User: The target is Cupin, from Lachnospiraceae.

Target sequence: MKKYSWDGKKGFGVFEESGQWRIAHHVYEETVNGMAAAGTWGIHRDSDEVFVLIRGSAALAVKGAEEDGRMSVFQLEKKQIYMVEAGEPHILILKEDTEVLVIENRNMDNSVKFAAQPEEKEKIETFMKGDIVA

Starting antibody Fv, numbered sequentially along each chain: VH: EVQLQQPGPVLVKPGASVRMSCKASGYTSTTYNMNWVKQSHGKSLEWIGIISTNFPQPKYNQKFKGKATLTVDTSSSTAYMELNSLTSEDSAVYYCTRRRWDFEQNERLVYWGQGTSVTVSS VL: DVVLTQTPLSLPVNIGDQASISCKSTKSLLHYGLVDFFDWYLQKPGQSPQLLIYLASNRKSGVPDRFSGSGSGTDFTLKISRVEAEDLGVYYCFQDLYGPTFGSGTKLEIK

Computed backbone of the complex, before any changes:
């Protein structure tokens, strides 16, 4: 039995690799996973990626499978498990004081990053501001 | 810089098997992905398959299932391909190739070995 | 399997000419309306293939700006604005959205 504790290090990190998968995390860091970094789609072709909100507030943007790719933005809820499937474009956006657990394959070699369009960035920004005003 | 070293030319008899290596250097990741590509003389490139430390079962182009067997030895950073039941149609140059390990760039098949020439002589 | 059809198969040119190579795919290579999983490679005489253009239109670092890739979905084009002697060789298109396949090749050669 192994136990891992959050150590307060910001950004993305890996707790452990086990067989073909790994336990990782995001801790808020504006330039890595905050709104300032919300301009780049990630695509992992060989891995699903699981997100679990541990504390704070985070959003997940995804694109649909249609040719023109419909964008959706979701607020992560506690006690919910979100899985981005292999090949699915996504952006994870954290607010301050936020921690997210990540489970994925240990080999992320077959991944690409691609710039979001200005209107896509604006949609994410509007969504994140709406959460604050509530 | 990643470099891929392949052995020099080999001459083999019909019906035999051949196993060729691809040794990587400059590789710092614990993961290992290697593609293999065939080029017959005067013809196009054909993708044979890929082997990954993440997935112990190689993936093959259907055309090469039963012909090629891909393995990897991560302790020596060496990938292997074995071709069985050789015929004159297997005479070709065989390349190993892989993508960038750092993912800073979206570049695929950027590192290539110099190729191993296989000649099947009847 | 996805078939990539290149035209022309042979392209004789003079140094300084413009060159244009077409590659057509039997299936769309545009993933989620976001990115085409399509590359261009050059194989110079006696050498291994080398990457020129990745994801349809991006030049690999060190590739001269006289090379440009364009197109999306099923139709892709590689252009060379002014051919130089070092550009001679065989050009291959490539896709890996599906099981990876190469085009048949286009030989760029001197008239």
């Amino acid at each position: 039995m192994k136990k891992y504790s959050w150590d307060g290090k910001k950004g993305f990190g890996v707790f452990e690799e086990s067989g073909q998968w790994r336990i990782a995390h995001h801790v808020y860091e504006e330039t890595v996973n905050g709104m300032a970094a919300a301009g780049t789609w990630g695509i992992h072709r060989d891995s699903d990626e699981v997100f679990v909100l541990i504390r704070g507030s985070a959003a997940l943007a995804v694109k649909g499978a249609e040719e023109d790719g419909r964008m959706s933005v979701f607020q992560l809820e506690k006690k919910q498990i979100y899985m981005v499937e292999a090949g699915e474009p996504h952006i994870l956006i954290l607010k301050e004081d936020t921690e997210v657990l990540v489970i994925e394959n240990r080999n992320m070699d077959n991944s690409v990053k691609f710039a979001a369009q200005p209107e896509e960035k604006e949609k994410i920004e509007t969504f994140m501001k709406g959460d604050i005003v509530a | 810089e990643v470099q891929l070293q392949q052995p020099g030319p080999v001459l083999v008899k019909p019906g035999a098997s051949v196993r060729m290596s691809c040794k990587a250097s400059g590789y710092t990741s614990t993961t290992y992905n290697m593609n293999w590509v065939k080029q017959s003389h005067g013809k196009s490139l054909e993708w044979i398959g890929i082997i990954s430390t993440n997935f112990p079962q190689p993936k093959y182009n259907q055309k090469f299932k039963g012909k090629a067997t891909l393995t990897v030895d991560t302790s020596s950073s060496t990938a292997y391909m074995e071709l069985n039941s050789l015929t004159s149609e297997d005479s070709a140059v065989y390349y190993c190739t892989r993508r960038r390990w750092d993912f800073e760039q979206n570049e695929r098949l950027v590192y290539w070995g110099q190729g191993t020439s296989v000649t099947v002589s009847s | 399997d996805v078939v990539l059809t290149q035209t022309p198969l042979s392209l004789p040119v003079n140094i300084g000419d413009q060159a244009s190579i077409s590659c057509k795919s039997t299936k769309s290579l545009l993933h989620y309306g976001l990115v085409d999983f399509f590359d261009w490679y050059l194989q110079k005489p006696g050498q291994s293939p080398q990457l020129l253009i990745y994801l349809a239109s991006n030049r690999k670092s060190g590739v001269p700006d006289r090379f440009s890739g364009s197109g999306s979905g099923t139709d892709f084009t590689l252009k060379i604005s002014r051919v130089e002697a070092e550009d001679l060789g065989v050009y291959y298109c490539f896709q890996d959205l599906y099981g990876p396949t190469f085009g048949s090749g286009t030989k760029l050669e001197i008239k």

Model: All structures and binding outcomes here are a computer model's predictions, not measurements.

User: The first trial is light-chain G33E. The glycine only grazes target E67. What does a glutamate do there?

Model: The modelled interaction stays about as strong, so the starting design remains the template. The glutamate rests against target E67 and G69, but it also brings two acids together, which may cancel any benefit from the added contact.

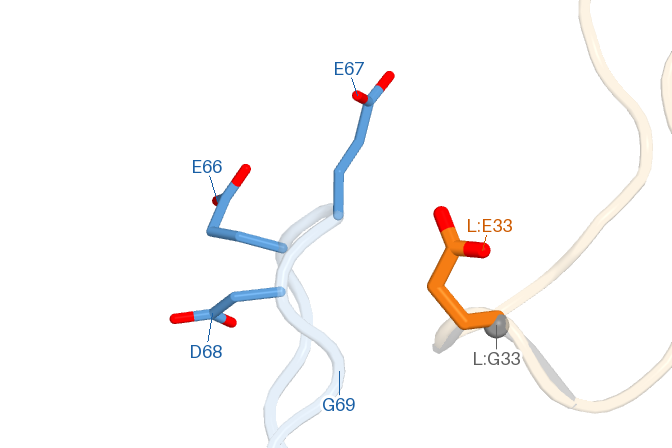
Light-chain G33E beside target E67 and G69, with the old side chain gray, the new one orange and target residues blue. Each close-up shows one of several predicted models, with close polar atoms joined by dashes; the text goes by what most predictions agree on, which may be fewer bonds.

User: What about light-chain Y32F with light-chain F37L? The tyrosine lies against target K63, G64, A65, G87, E88 and P89, and the phenylalanine against target R45 and V112.

Model: This variant is expected to be a much weaker binder and is dropped. It cannot be placed reliably on the target, so its contacts are unknown. Losing the tyrosine's hydroxyl, the phenylalanine's flat ring or both could be responsible.

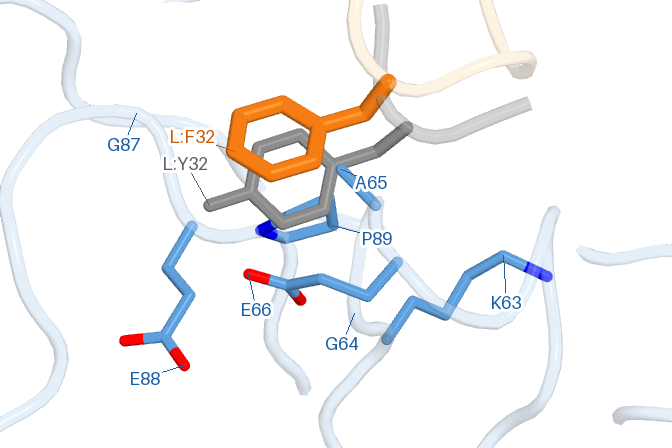
Light-chain Y32F with target K63 to E66 and G87 to P89.

User: Heavy-chain R99 hydrogen-bonds to the backbone of target S111. How does R99T fare?

Model: Predicted binding is essentially unchanged, and the template stays. The threonine hydrogen-bonds to target D109 instead, so one polar contact seems to substitute for another.

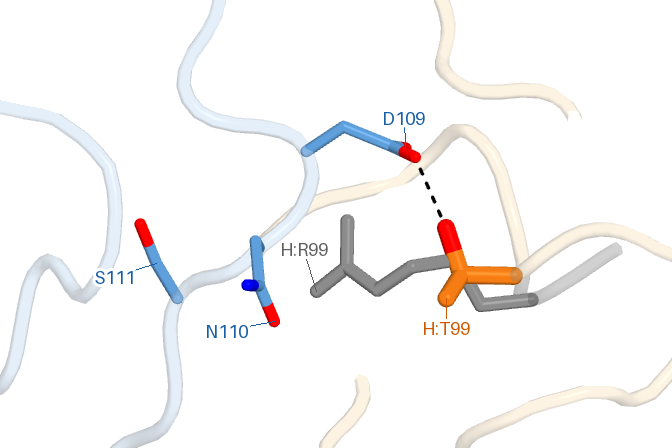
Heavy-chain R99T near target D109, N110 and S111.

User: Suppose heavy-chain N106K is paired with light-chain Y32D. The asparagine touches target V112 and bonds to the backbone of target K113, while the tyrosine covers the target loops around G64 and P89.

Model: The modelled interaction gets far weaker, and neither edit is kept. No dependable bound arrangement emerges. The lysine might be repelled by target K113, or the aspartate by target E88, but the trial cannot separate these possibilities.

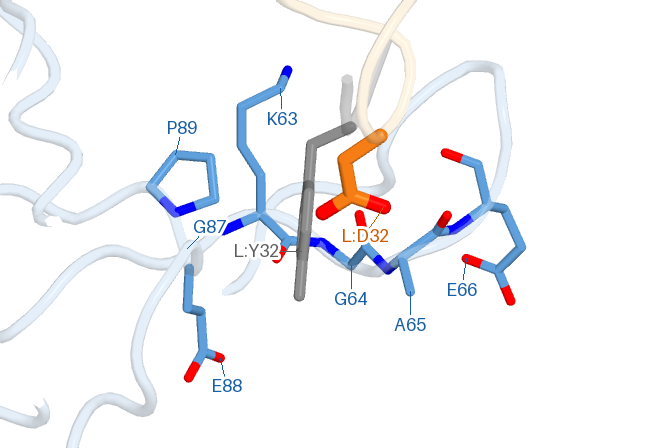
Light-chain Y32D, laid onto the earlier design's pose, with target K63 to E66 and G87 to P89.

User: Light-chain H31 sits against target I43 and G87 and hydrogen-bonds to that glycine's backbone. What happens with H31F?

Model: Expected binding hardly moves, so the histidine stays. The phenylalanine touches the same two residues without the hydrogen bond. A ring may be enough here, although shifts elsewhere, including a new salt bridge from heavy-chain E104 to target K113, could mask a loss.

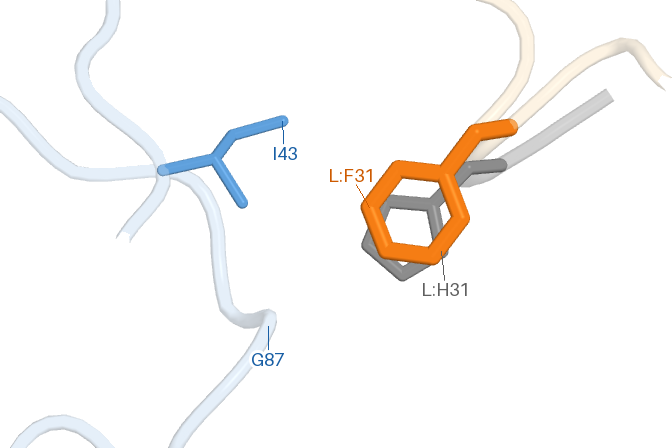
Light-chain H31F beside target I43 and G87.

User: And heavy-chain N33L? The asparagine hydrogen-bonds to target N107 and D109, and also rests against the latter.

Model: That is expected to be a weaker binder, and it is set aside. The leucine finds no lasting contact with the target. It is close to asparagine in size, but its side chain cannot form hydrogen bonds, which probably makes it a poor partner for this polar loop.

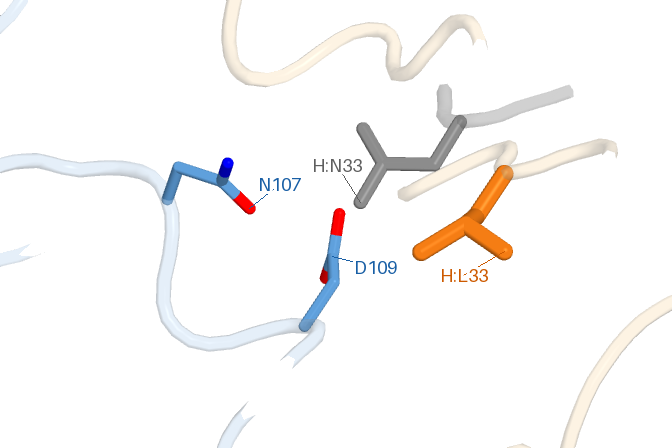
Heavy-chain N33L with target N107 and D109.

User: Next come heavy-chain N54I and light-chain G33I together. The asparagine contacts target N107, and the glycine just brushes target E67.

Model: A far weaker interaction is modelled, leaving the template as it is. The placement is too uncertain to read contacts from. Isoleucine may be too greasy for the surface around target N107, or too rigid to replace a loop glycine, but neither edit is tested alone.

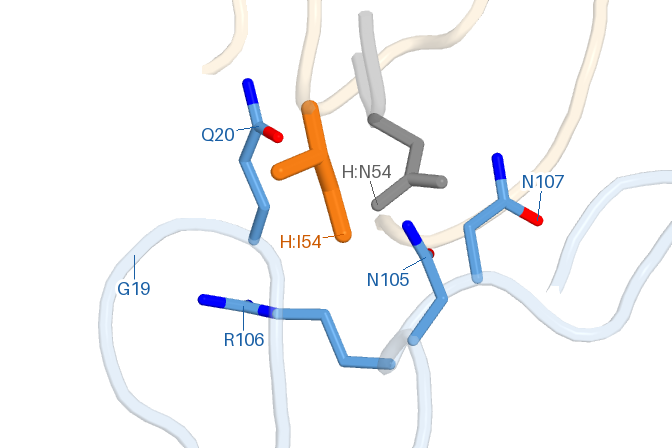
Heavy-chain N54I near target Q20 and N105 to N107.

User: What does heavy-chain N106Y do? The asparagine meets target V112 and bonds to the backbone of target K113.

Model: The modelled interaction gets weaker, so the edit is discarded. The tyrosine keeps both contacts and adds packing against target K113, so its own contacts do not explain the result. Elsewhere, heavy-chain N33 loses its hold on target D109, suggesting that the bulky ring shifts how the antibody sits.

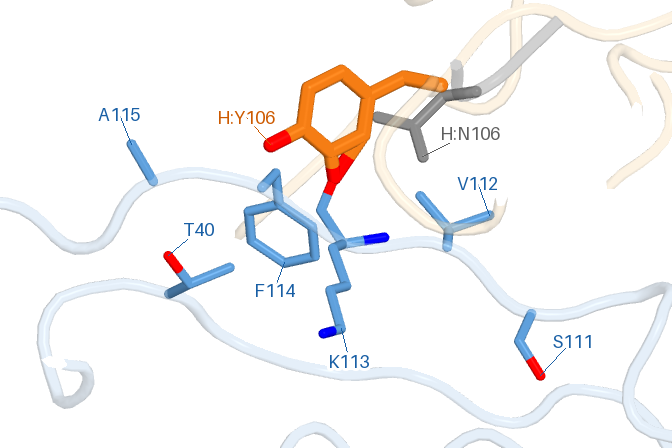
Heavy-chain N106Y alongside target S111 to A115.

User: How about heavy-chain F55G plus heavy-chain R99E? The phenylalanine leans on target D46, and the arginine bonds to the backbone of target S111.

Model: The pair is expected to give a weaker binder and is not carried forward. The glycine only skims target Q20, the glutamate has no stable partner, and heavy-chain N33 again lets go of target D109. Lost ring packing and an acid placed near target D109 are both plausible causes.

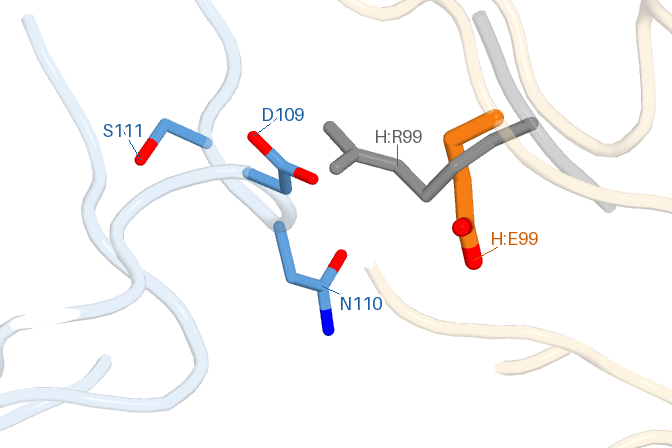
Heavy-chain R99E near target D109, N110 and S111.

User: Heavy-chain T53 makes no consistent contact with the target. What follows from T53E?

Model: The modelled interaction gets much stronger, and this design becomes the template. The glutamate forms a salt bridge with target R106 and lies against target N107, while its backbone hydrogen-bonds to target Q20. Next door, heavy-chain N54 gains hydrogen bonds to target D46 and the backbone of target N107.

The longer, acidic side chain probably reaches a positive charge that threonine cannot use, settling its loop against the target. That appears to outweigh the loss of the bonds from heavy-chain N33 to target N107 and D109.

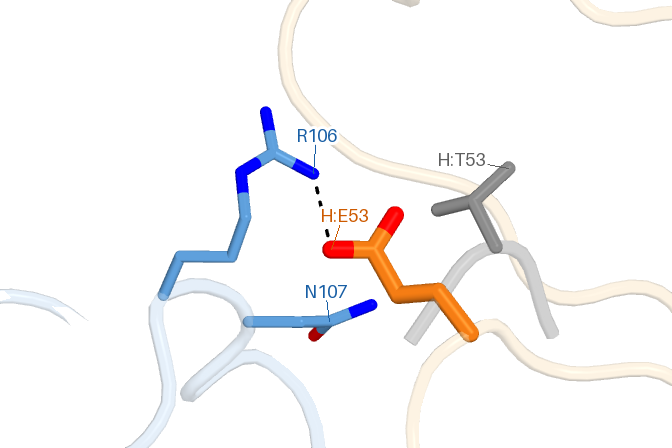
Heavy-chain T53E with target R106 and N107.

User: In this template, light-chain Y32 touches target K63, G64, A65, E88 and P89. What about Y32S?

Model: Predicted strength is about level, and the tyrosine is retained. The serine still touches target K63, A65 and P89, and bonds to the backbone of target G64. Its own backbone pairs with those of target A65 and E66. A small residue may let the loops draw closer, trading ring packing for hydrogen bonds.

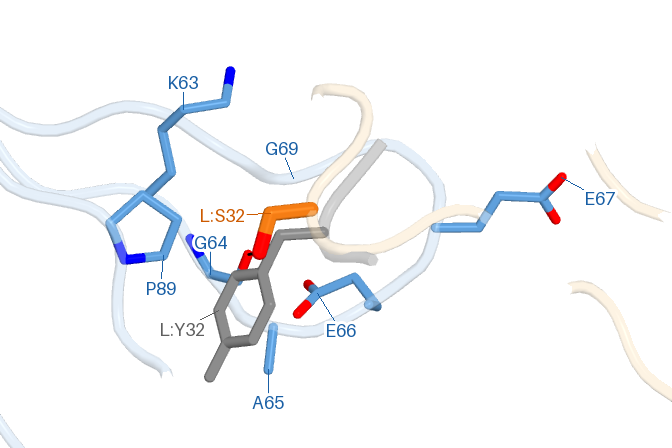
Light-chain Y32S beside target K63 to E67 and P89.

User: And light-chain Y32R, replacing the same tyrosine on those target loops?

Model: It is expected to bind about as well as the template, which stays. The arginine bonds to the backbone of target K63 and lies along target G64, A65 and P89. Exposed backbone on this patch may explain why it accepts hydrogen-bond donors of such different sizes.

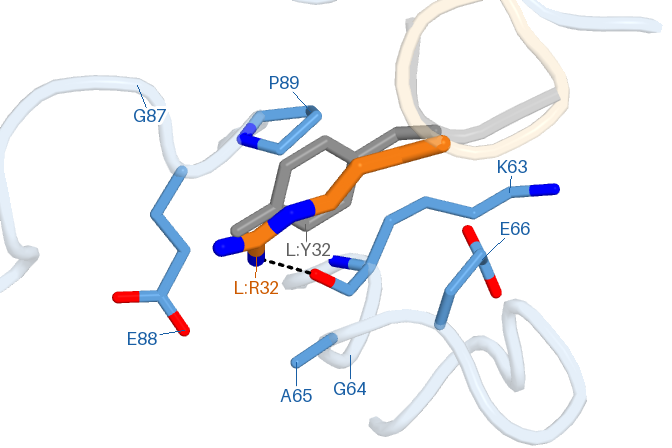
Light-chain Y32R with target K63 to E66 and G87 to P89.

User: The next trial combines heavy-chain F103Y and light-chain L97E. The phenylalanine contacts target K113, and the leucine's backbone bonds to target R45.

Model: There is no appreciable change in the modelled interaction, and neither edit is adopted. The tyrosine spreads over target M108, S111 and K113, while the glutamate scarcely reaches target R45 and forms no salt bridge. A gain and a loss may cancel, or both edits may matter little.

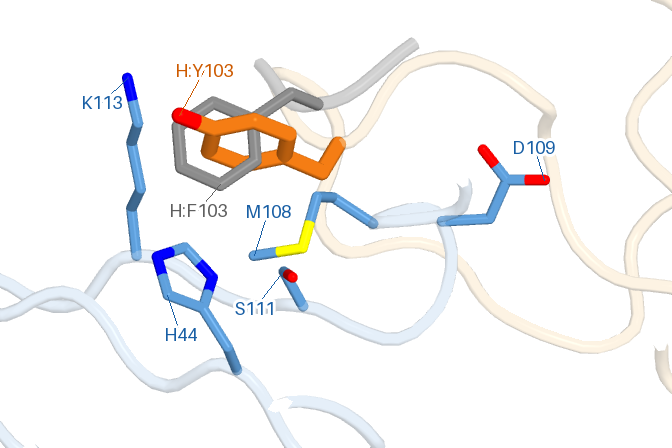
Heavy-chain F103Y near target M108, S111 and K113.

User: Light-chain V35 rests on target F114. How does V35W turn out?

Model: The result is expected to be a much weaker binder, so valine stays. The tryptophan touches target I43 and P89 as well as F114, but light-chain H31 loses its bond to the backbone of target G87. Light-chain H31F gives up that bond at little predicted cost, so crowding by the large ring is the likelier explanation.

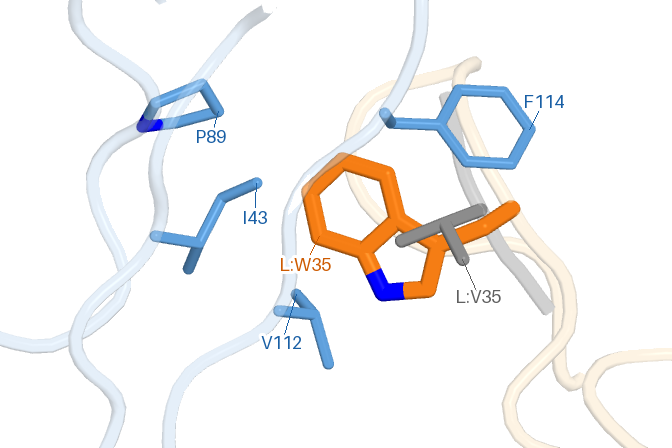
Light-chain V35W among target I43, P89, V112 and F114.

User: What of heavy-chain Y32F with light-chain H31Y? The heavy-chain tyrosine's backbone bonds to target N107. The histidine touches target I43 and G87 and bonds to the latter's backbone.

Model: The modelled interaction gets stronger, and both edits enter the template. Light-chain Y31 keeps the histidine's packing and hydrogen bond. Heavy-chain F32 makes only glancing contact with target N107, but neighbouring heavy-chain N33 regains its bonds to target N107 and D109. Tyrosine may suit the light-chain site by offering both a ring and a donor, or the heavy-chain loop may sit better. Neither edit can take the credit alone.

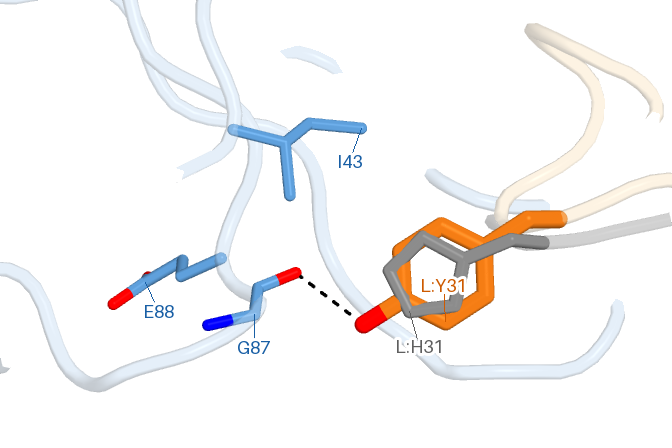
Light-chain H31Y beside target I43, G87 and E88.

User: Heavy-chain R108 lies close to target R45, which is also positively charged. What does R108Q do?

Model: This design is expected to be a stronger binder and takes over as the template. The glutamine has no persistent target contact, so the benefit probably comes from removing repulsion. Its loop also adjusts: heavy-chain R100 now rests on target D109 and heavy-chain W101 bonds to it backbone to backbone, while heavy-chain R99 releases it.

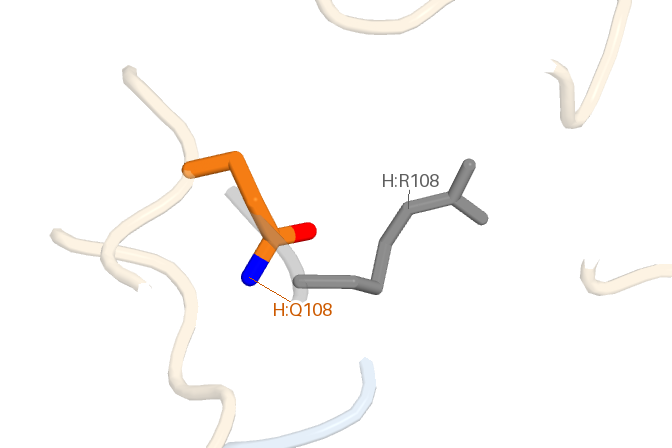
Heavy-chain R108Q, with the old binder laid onto the new pose and no target residue near enough to draw.

User: Which design is best overall?

Model: It is the one carrying heavy-chain Y32F, T53E and R108Q with light-chain H31Y, and it is expected to be a much stronger binder than the starting design.

Its sequence: VH: EVQLQQPGPVLVKPGASVRMSCKASGYTSTTFNMNWVKQSHGKSLEWIGIISENFPQPKYNQKFKGKATLTVDTSSSTAYMELNSLTSEDSAVYYCTRRRWDFEQNEQLVYWGQGTSVTVSS VL: DVVLTQTPLSLPVNIGDQASISCKSTKSLLYYGLVDFFDWYLQKPGQSPQLLIYLASNRKSGVPDRFSGSGSGTDFTLKISRVEAEDLGVYYCFQDLYGPTFGSGTKLEIK

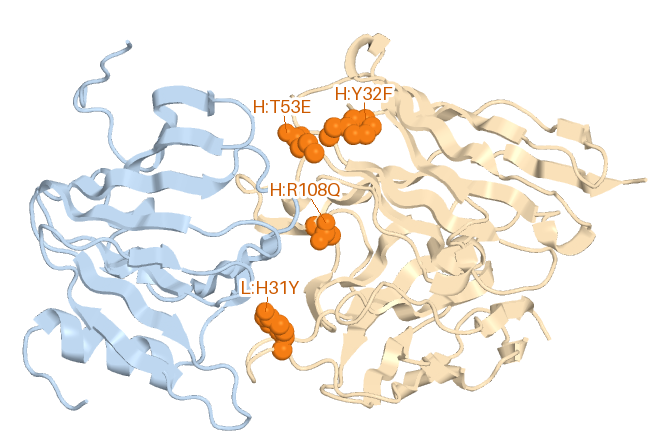
The whole final complex, with the target pale blue, the binder pale orange and side chains that differ from the start as orange spheres.

User: What does this target want from a binder?

Model: The predictions favor polar, charge-matched partners for the target loop from R106 to D109. An acid at heavy-chain 53, facing target R106, brings the largest predicted gain. Heavy-chain N33 and N54 supply hydrogen bonds, and heavy-chain R98 pairs with target D109. Near target R45, the favored arrangement has acidic light-chain D96 and a neutral residue at heavy-chain 108.

Aromatic and hydrophobic side chains cover much of the rest. Heavy-chain W101 and F103 lie along target S111 to K113, light-chain L34 and V35 meet target F114, and light-chain F37 meets target R45 and V112, though most of these are not tested individually. A ring at light-chain 31, perhaps best with a hydrogen-bond donor, suits target I43 and G87, while light-chain 32 accepts tyrosine, serine or arginine.

The predictions argue against tryptophan at light-chain 35, tyrosine at heavy-chain 106, leucine at heavy-chain 33 and a positive charge beside target R45. They favor matching charges and preserving fit over simply touching more of the target.